# Substitutions in a minibinder against a PucR family regulator

The target is a PucR family transcriptional regulator from unclassified Collinsella, possibly a single domain of it.

Target sequence: MLAPYDGGLLFVATSDSEQTLDVERIAQALTELIEVSGIDGGAEGLGISDILFGDEAVAQAISQAIYAQRLSCQRAEGPVRYTQLGILKTVMPFAETPEMRSFSEAILSPIREHDSEHGSELESTLAAFIENDRRIERTAKQTSQHPNTIRYRLDKVTALTGLSYKCAPEMEQLSLAYAIERARSLQ

Starting binder: MPEIKAIEAVPEEKAEERLKELAEKGYDFVLFLQADGKSEEEIREIIENAEEFAKKFLERLNR

Structure prediction before any mutation:
């Protein structure tokens, strides 16, 4: 199905068999066709839902596609699949609850206050670390920083939050706080 | 992978209803939403030329 939707283009792929839809191949073909149609903007702002079943899942699918589309616009790195969001897709339904907001704010607020007071980049460094698979050298390369600068900043995050990036249970809390904040910013 | 054989164009006001029908009849479905880089005029032209869009899409899909 092809339709105008919310000032954009909605494409729906469906199957009459139990074979899994090749979403990557469909997305690639659709992206290429949109781009060669002579329209600037390209594949930026393309959101892709999960593979879903039944008419009761339609509202969920629309919500997922909109969320992924907004993230695609923000990243400017091409199409975003809702299935590729990892913990974000689990957090999305609960991100605005008082419990989740209180959790994320308790962890992130000390970092933000320090950055505001000192003109530092601790929060952006933590975000980059999470997005680079918790790898110091990848984070350093992406941010154009020395690995020791990344370590120093993450040690400051530990001092401010009491949560060590070197301790898996504590790093999971940092990651969850980031995921909640990310999910809220996209709603 | 299921083979894509047809593309159907619908007006915006019918999109959710038609999606529910497809979701009920089909085994599964996935949505692709593109909101940036297209004007209302350009989107309307794509919809009016849905058969040509379908042909070009299937050609790229089958490469």
């Amino acid at each position: 199905m092809l339709a105008p939707y919310d000032g954009g283009l909605l494409f729906v792929a469906t199957s009459d068999s139990e074979q899994t839809l090749d979403v990557e191949r469909i997305a690639q073909a659709l992206t290429e066709l949109i781009e060669v149609s002579g329209i600037d903007g390209g594949a930026e702002g393309l959101g892709i839902s999960d593979i879903l079943f039944g008419d009761e899942a339609v509202a969920q699918a629309i919500s997922q596609a909109i969320y992924a589309q907004r993230l695609s616009c923000q990243r400017a790195e091409g199409p975003v699949r809702y299935t590729q969001l990892g913990i974000l897709k689990t957090v999305m339904p609960f991100a605005e609850t008082p419990e989740m907001r209180s959790f994320s704010e308790a962890i992130l607020s000390p970092i933000r206050e320090h950055d505001s007071e000192h003109g530092s980049e601790l929060e952006s460094t933590l975000a980059a670390f999470i997005e680079n698979d918790r790898r110091i050298e990848r984070t350093a390369k992406q941010t154009s920083q020395h690995p020791n600068t990344i370590r120093y900043r993450l040690d400051k995050v530990t001092a401010l939050t009491g949560l060590s990036y070197k301790c898996a249970p504590e790093m999971e809390q940092l990651s969850l706080a980031y995921a909640i904040e990310r999910a809220r910013s996209l709603q | 992978m299921p083979e894509i054989k047809a593309i159907e164009a619908v007006p915006e006001e019918k999109a959710e209803e038609r999606l529910k029908e497809l979701a009920e009849k089909g085994y599964d479905f996935v949505l692709f939403l593109q909101a940036d880089g297209k004007s209302e005029e350009e989107i309307r032209e794509i919809i009016e030329n849905a058969e040509e869009f379908a042909k070009k899409f299937l050609e790229r899909l089958n490469r």

All structures and binding effects described here are computed, not measured.

## Round 1: L33A, L61A and R63A

With L33A, L61A and R63A, the binder is expected to bind less tightly. On its second strand, L33 lies against target L10, A65, I66 and Q69, whereas alanine only grazes the target and loses the backbone hydrogen bond to G47. L61A, in the third helix, gives up packing against target R25, I26 and A29, and R63A, in the tail, removes a salt bridge to target E32. Any of these losses could contribute.

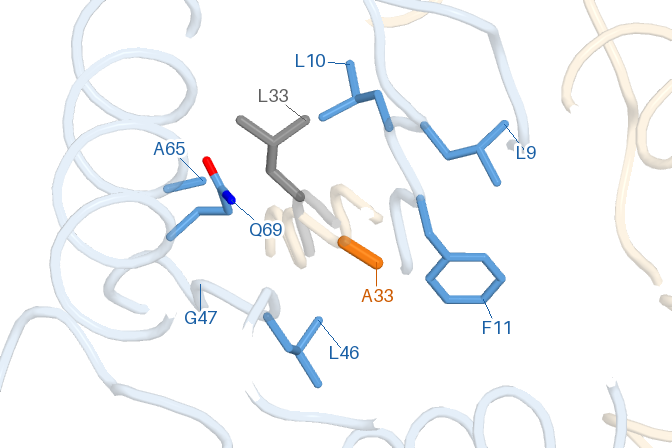
L33A near target L10, G47, A65 and Q69, with the old side chain gray, the new one orange and target residues blue. Only one of the repeated predictions is pictured each time, with dashes for its possible hydrogen bonds; the discussion ignores those that don't recur across predictions.

## Round 2: E24S, L33A and K38Q

In the prediction, E24S, L33A and K38Q together impair binding. This time A33 keeps its bond to target G47 but still misses L10 and Q69. In a loop, Q38 retains target I39 and loses I34. Serine at 24, in the first helix, removes a negative charge beside target D55, but any relief seems outweighed by lost packing.

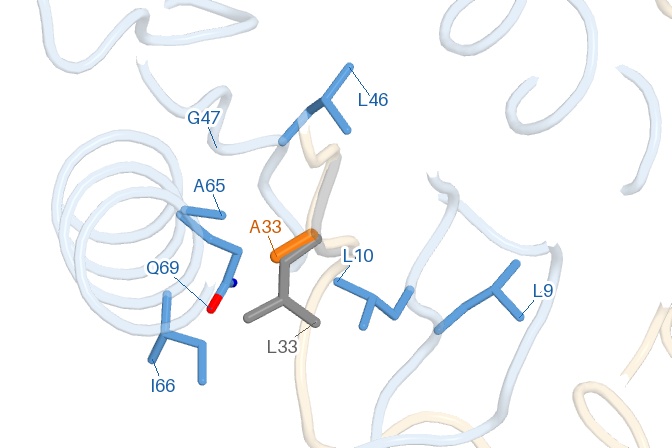
L33A with target L10, G47, A65, I66 and Q69.

## Round 3: D36K and I47V

The computed annotation for D36K with I47V is affinity-enhancing. Loop residue 36 trades target C73 for G7, while the smaller V47, in the second helix, still covers target L2, A3 and P4. Nearby, binder A35 gains target G45 and binder I43 gains target L9. These modest rearrangements do not clearly explain the gain. Both substitutions enter the parent sequence.

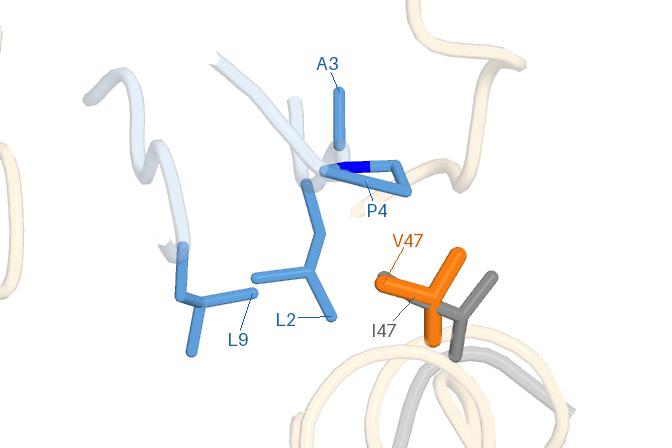
I47V with target L2, A3, P4 and L9.

## Round 4: I7A, E8I and A23E

Versus the parent sequence, the I7A, E8I and A23E variant is predicted to be a far weaker binder. Shortening loop residue I7 largely removes its hydrophobic contact with target L2 and F11. On the first strand, I8 preserves the backbone bond to target L2. In the first helix, A23 sits against target G54 and D55, but glutamate touches V58 instead, perhaps because it is too large and too acidic for that spot.

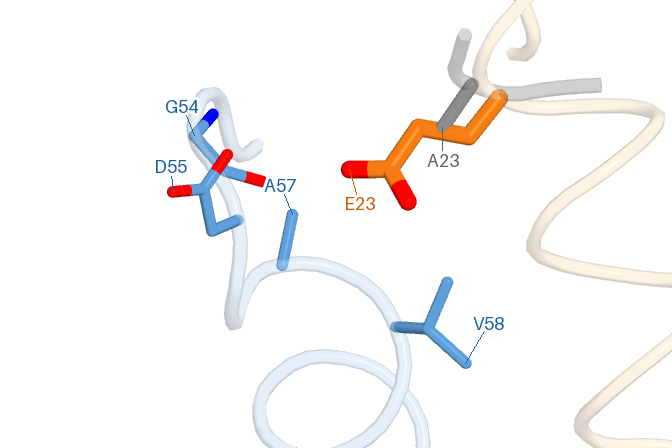
A23E with target G54, D55, A57 and V58.

## Round 5: A6D, F29I and L31V

With A6D, F29I and L31V, the binder is expected to bind about as tightly. Loop position 6 makes no lasting contact in either form. On the second strand, V31 reproduces leucine's contacts, including target L10, V12 and I62. I29 loses target F53, V58 and A61 but keeps the backbone bond to L52, suggesting that strand pairing matters more than bulk here. The parent sequence is retained.

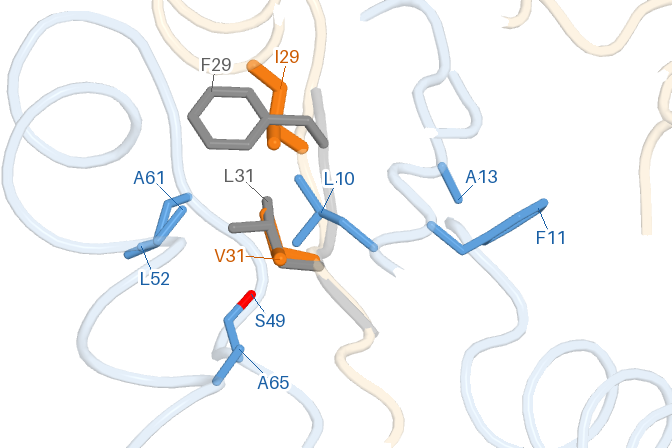
L31V and F29I with target L10, S49, L52, A61 and A65.

## Round 6: L22F, I46R and K56N

L22F, I46R and K56N appear, by computation, to impair binding. In the second helix, I46 touches target L9 and I39. Arginine forms a salt bridge with target E44 but abandons L9, plausibly a poor trade for hydrophobic contact. F22, in the first helix, rests more fully on target T14, and N56, in the third, still meets target L33.

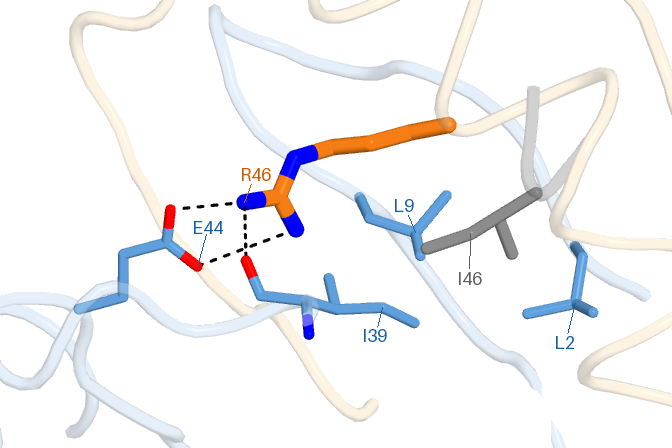
I46R with target L2, L9, I39 and E44.

## Round 7: E12V, D28I and V30W

The predicted annotation for E12V, D28I and V30W is strongly affinity-reducing. In the first helix, E12 hydrogen-bonds to the backbone of target D6 and lies against Y5; valine does neither. On the second strand, I28 adds target S17 and E18, while W30 has the same neighbours as valine, target L21, V23 and I51. The lost bond and crowding by tryptophan are both possible causes.

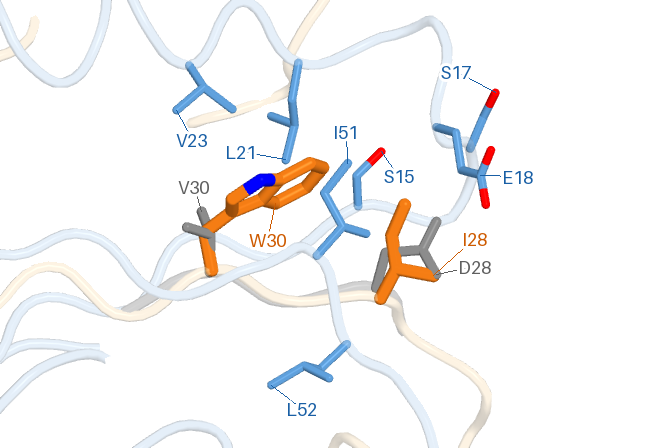
V30W and D28I with target S15, S17, E18, L21, V23 and I51.

## Round 8: V10I, F53K and R60F

Relative to the parent sequence, the V10I, F53K and R60F variant is modelled as the weaker binder. From the third helix, F53 reaches a hydrophobic patch of target L2, F11, L30 and L33. Lysine keeps only L33, its charge presumably being unsuited to that surface. Further along, F60 leaves target E32 and L33 for Q28 and the backbone of R25. On the first strand, I10 behaves like valine.

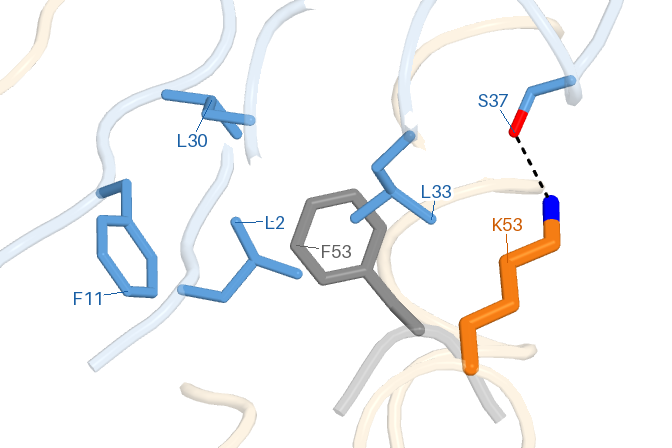
F53K with target L2, F11, L30 and L33.

## Round 9: R60L and L61Y

With R60L and L61Y, the binder is expected to bind more tightly. Both lie at the end of the third helix. Unlike phenylalanine, L60 preserves arginine's contacts with target A29, E32 and L33, and its aliphatic side chain may better suit this partly nonpolar surface. Y61 loses target A29 but stays against R25 and I26. Neither substitution is isolated, and both are carried forward.

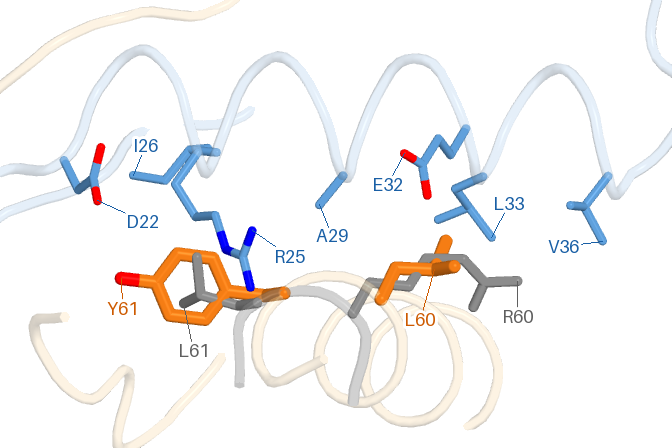
L61Y and R60L with target R25, I26, A29, E32 and L33.

## Round 10: A15F, L33M and I46V

A15F, L33M and I46V are predicted to impair binding. In the first helix, F15 reaches target M1, A3, Y5, L10, V12 and I62, far more than alanine does, while binder E16 loses its packing against Y5. M33 matches leucine's contacts, and V46 withdraws from target L9. Crowding at 15 or the gap at 46 could be responsible; added contact evidently guarantees nothing.

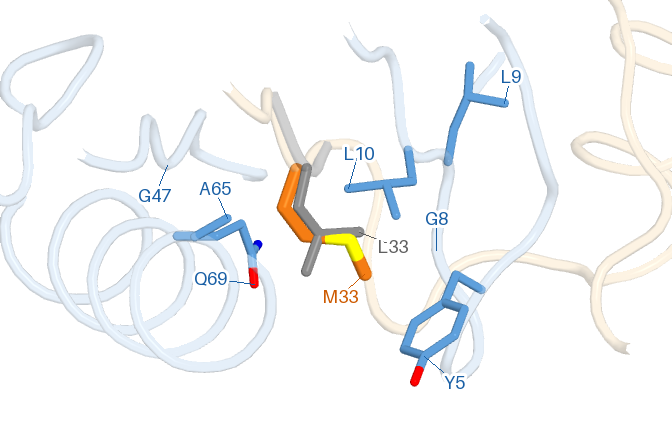
L33M with target G8, L10, G47, A65 and Q69.

## Round 11: I7V and A35M

The modelled annotation for I7V with A35M is affinity-reducing. V7 still touches target F11. At the end of the second strand, M35 keeps target Q69 but loses alanine's backbone bond to G45, suggesting that a long side chain here disturbs strand pairing.

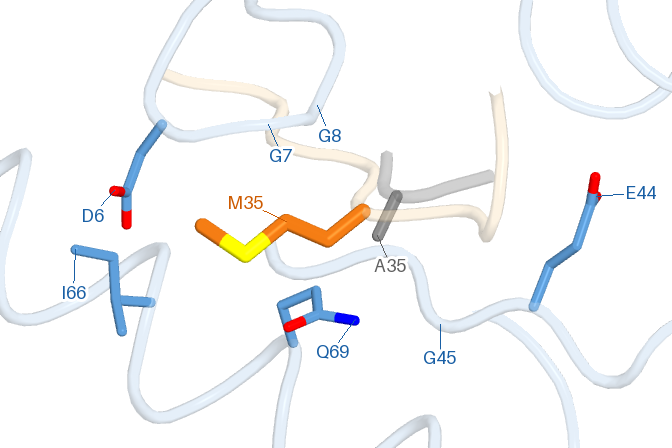
A35M with target E44, G45, I66 and Q69.

## Round 12: I7L and G37H

Against the parent sequence, the I7L and G37H variant is predicted to be much the weaker binder. L7 retains target F11 and adds M1, while H37, like glycine, only brushes target E44. These contacts do not explain the drop. The loop after the second strand may need glycine's flexibility, as neighbouring binder Q34 and K38 lose target L46 and I39, respectively.

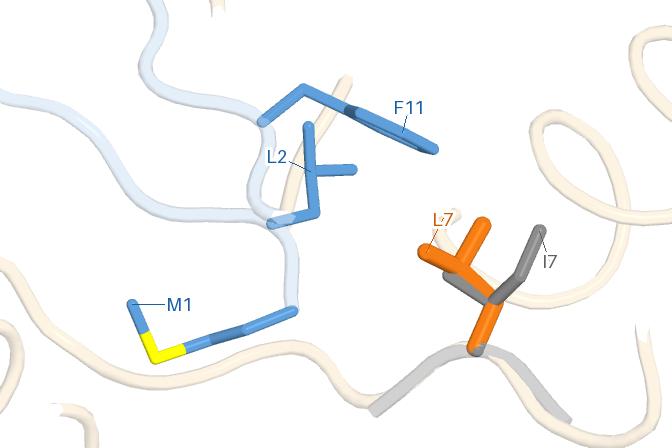
I7L with target M1, L2 and F11.

## Round 13: A9R and E16K

With A9R and E16K, the binder is expected to bind less tightly. Position 9, on the first strand, scarcely meets the target in either form. In the first helix, E16 hydrogen-bonds to target Y5 and lies against Y5 and I62. Lysine, which cannot accept a hydrogen bond through its charged side chain, retains only I62, a plausible source of the decline.

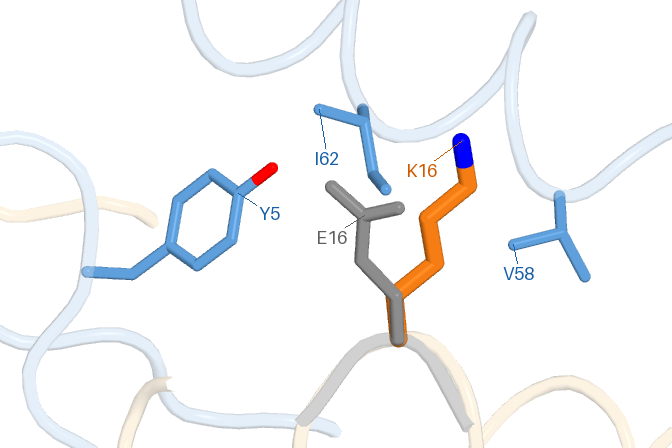
E16K with target Y5, V58 and I62.

## Round 14: E16D and K38N

In the model, E16D with K38N severely impairs binding. Aspartate preserves the charge but seems too short, losing both the bond to target Y5 and contact with I62. N38 likewise loses lysine's contact with target I39. Reach may matter at both positions.

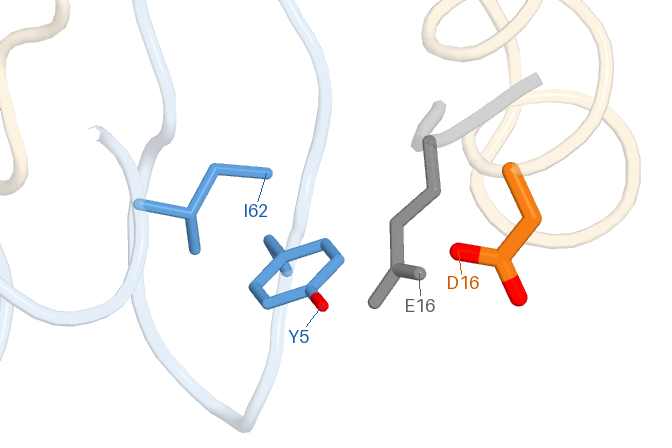
E16D with target Y5 and I62.

## Round 15: V10L, F32Y and A35H

The computed annotation for V10L, F32Y and A35H is strongly affinity-reducing. Midway along the second strand, F32 occupies a pocket of target F11, V23, I26, A27, L30 and I48. Tyrosine keeps only F11 and L30, perhaps because its hydroxyl fits poorly in this nonpolar site. H35 bonds to the backbone of target D6 but, like methionine, loses the pairing with G45. Binder L10 matches valine's contacts.

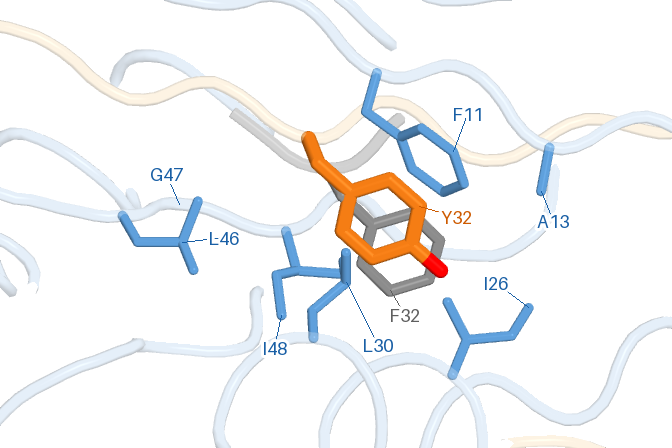
F32Y with target F11, I26, L30 and I48.

## Round 16: D28S, F32Y and Q34K

Versus the parent sequence, the D28S, F32Y and Q34K variant is predicted to be the stronger binder. The second strand slides along the target by one residue. Binder L31 takes over the nonpolar pocket, and Y32 moves to the site formerly held by binder L33, against target L10, A65, I66 and Q69. There it hydrogen-bonds to the backbone of target Y5, D6 and G8, which probably satisfies its hydroxyl.

S28 exchanges backbone pairing with target S15 for L52 and also bonds to T14. K34 leaves target L9, I34 and L46 to pair with E44 and G45. Since F32Y also occurs in round 15, its value seems to depend on the accompanying substitutions. All three are carried forward.

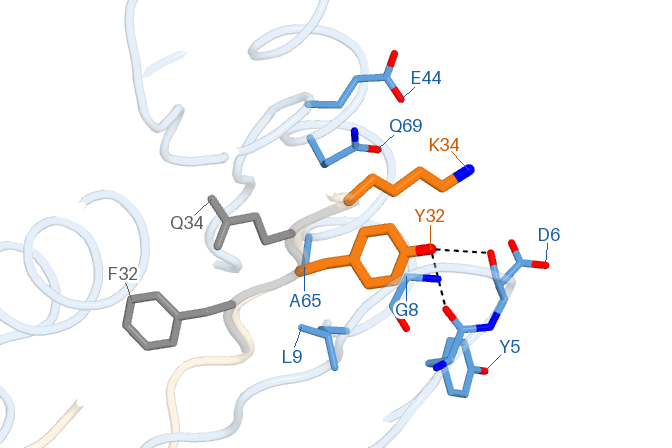
F32Y and Q34K with target Y5, D6, G8, E44, A65 and Q69.

## Round 17: E24R, F29I and L33I

With E24R, F29I and L33I, the binder is expected to bind less tightly. R24 replaces the like-charge pairing with target D55 by a salt bridge, and I33 adds target A43 to leucine's contacts. I29, however, loses target L21, D50 and I51, gaining only I48. F29I is tolerated in round 5, but the shifted strand places it in a different site, where the ring may matter more.

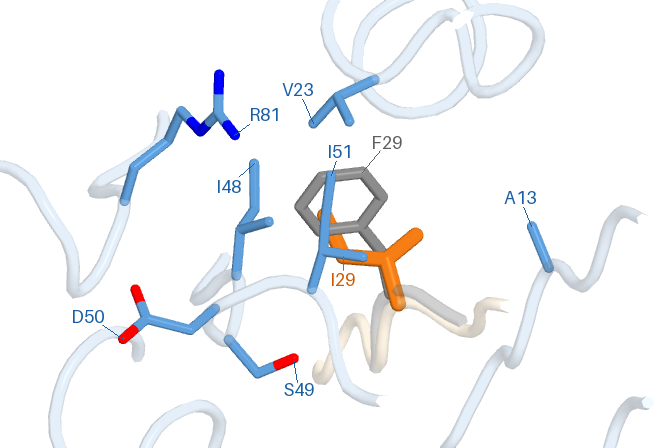
F29I with target A13, V23, I48, D50 and I51.

## Round 18: P2L and I4L

P2L with I4L is predicted to impair binding. In the N-terminal loop, leucine at 2 meets target I26 instead of proline's partners T20 and D22, and position 4 loses its faint contact with I26. Proline's rigidity may help to position this segment. The parent sequence is retained.

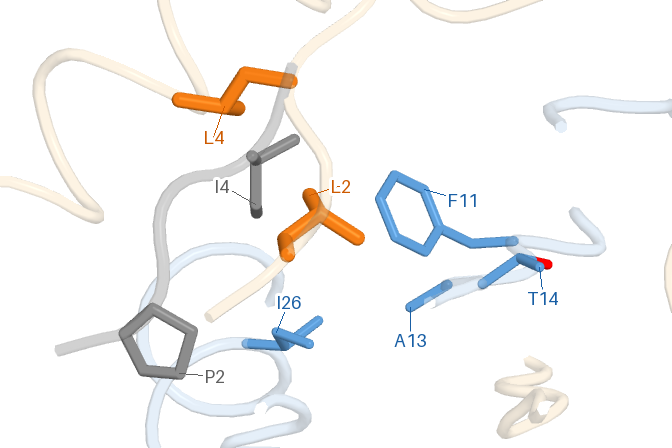
P2L and I4L with target F11, A13, T14 and I26, the old binder being laid onto the new pose.

## What the predictions favor

The best design is that of round 16, carrying D28S, F32Y, Q34K, D36K, I47V, R60L and L61Y. Its interface is modelled with confidence, and it is predicted to bind far more tightly than the starting binder.

Final binder: MPEIKAIEAVPEEKAEERLKELAEKGYSFVLYLKAKGKSEEEIREIVENAEEFAKKFLELYNR

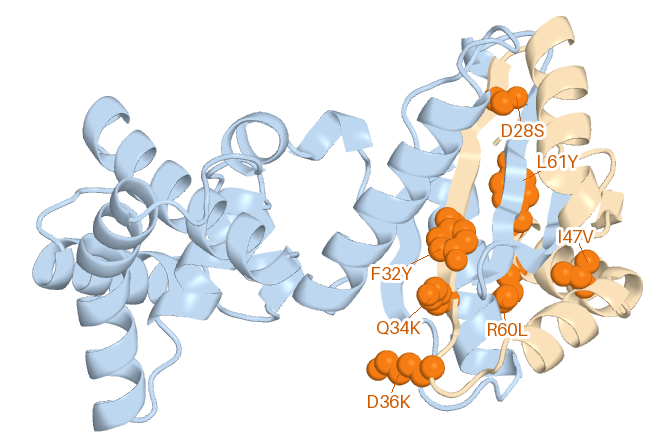
The final complex, with the target pale blue, the binder pale orange and side chains that differ from the start as orange spheres.

The predictions favor a binder strand, residues 27 to 34, that pairs with target strands on both sides. In the final register, it offers a small polar residue at 28, phenylalanine at 29 against target L21 and I51, and aliphatic residues at 30, 31 and 33, with L31 in the pocket around target F11 and I26. Tyrosine suits position 32, where backbone partners are within reach.

Around this strand, the favored third helix presents F53, F57, L60 and Y61 to the target surface spanning I26 to L33. Hydrophobic residues at 46 and 47 suit the region of target L2, P4 and L9. The first helix is best left with E12 and E16 near target Y5 and a small residue at 23.

The predictions disfavor truncating hydrophobic contacts, putting charges or an unpaired hydroxyl against nonpolar sites, and replacing P2, A35 or G37 with larger residues. New salt bridges do not rescue variants that lose packing. Because every round combines substitutions, these preferences remain inferences.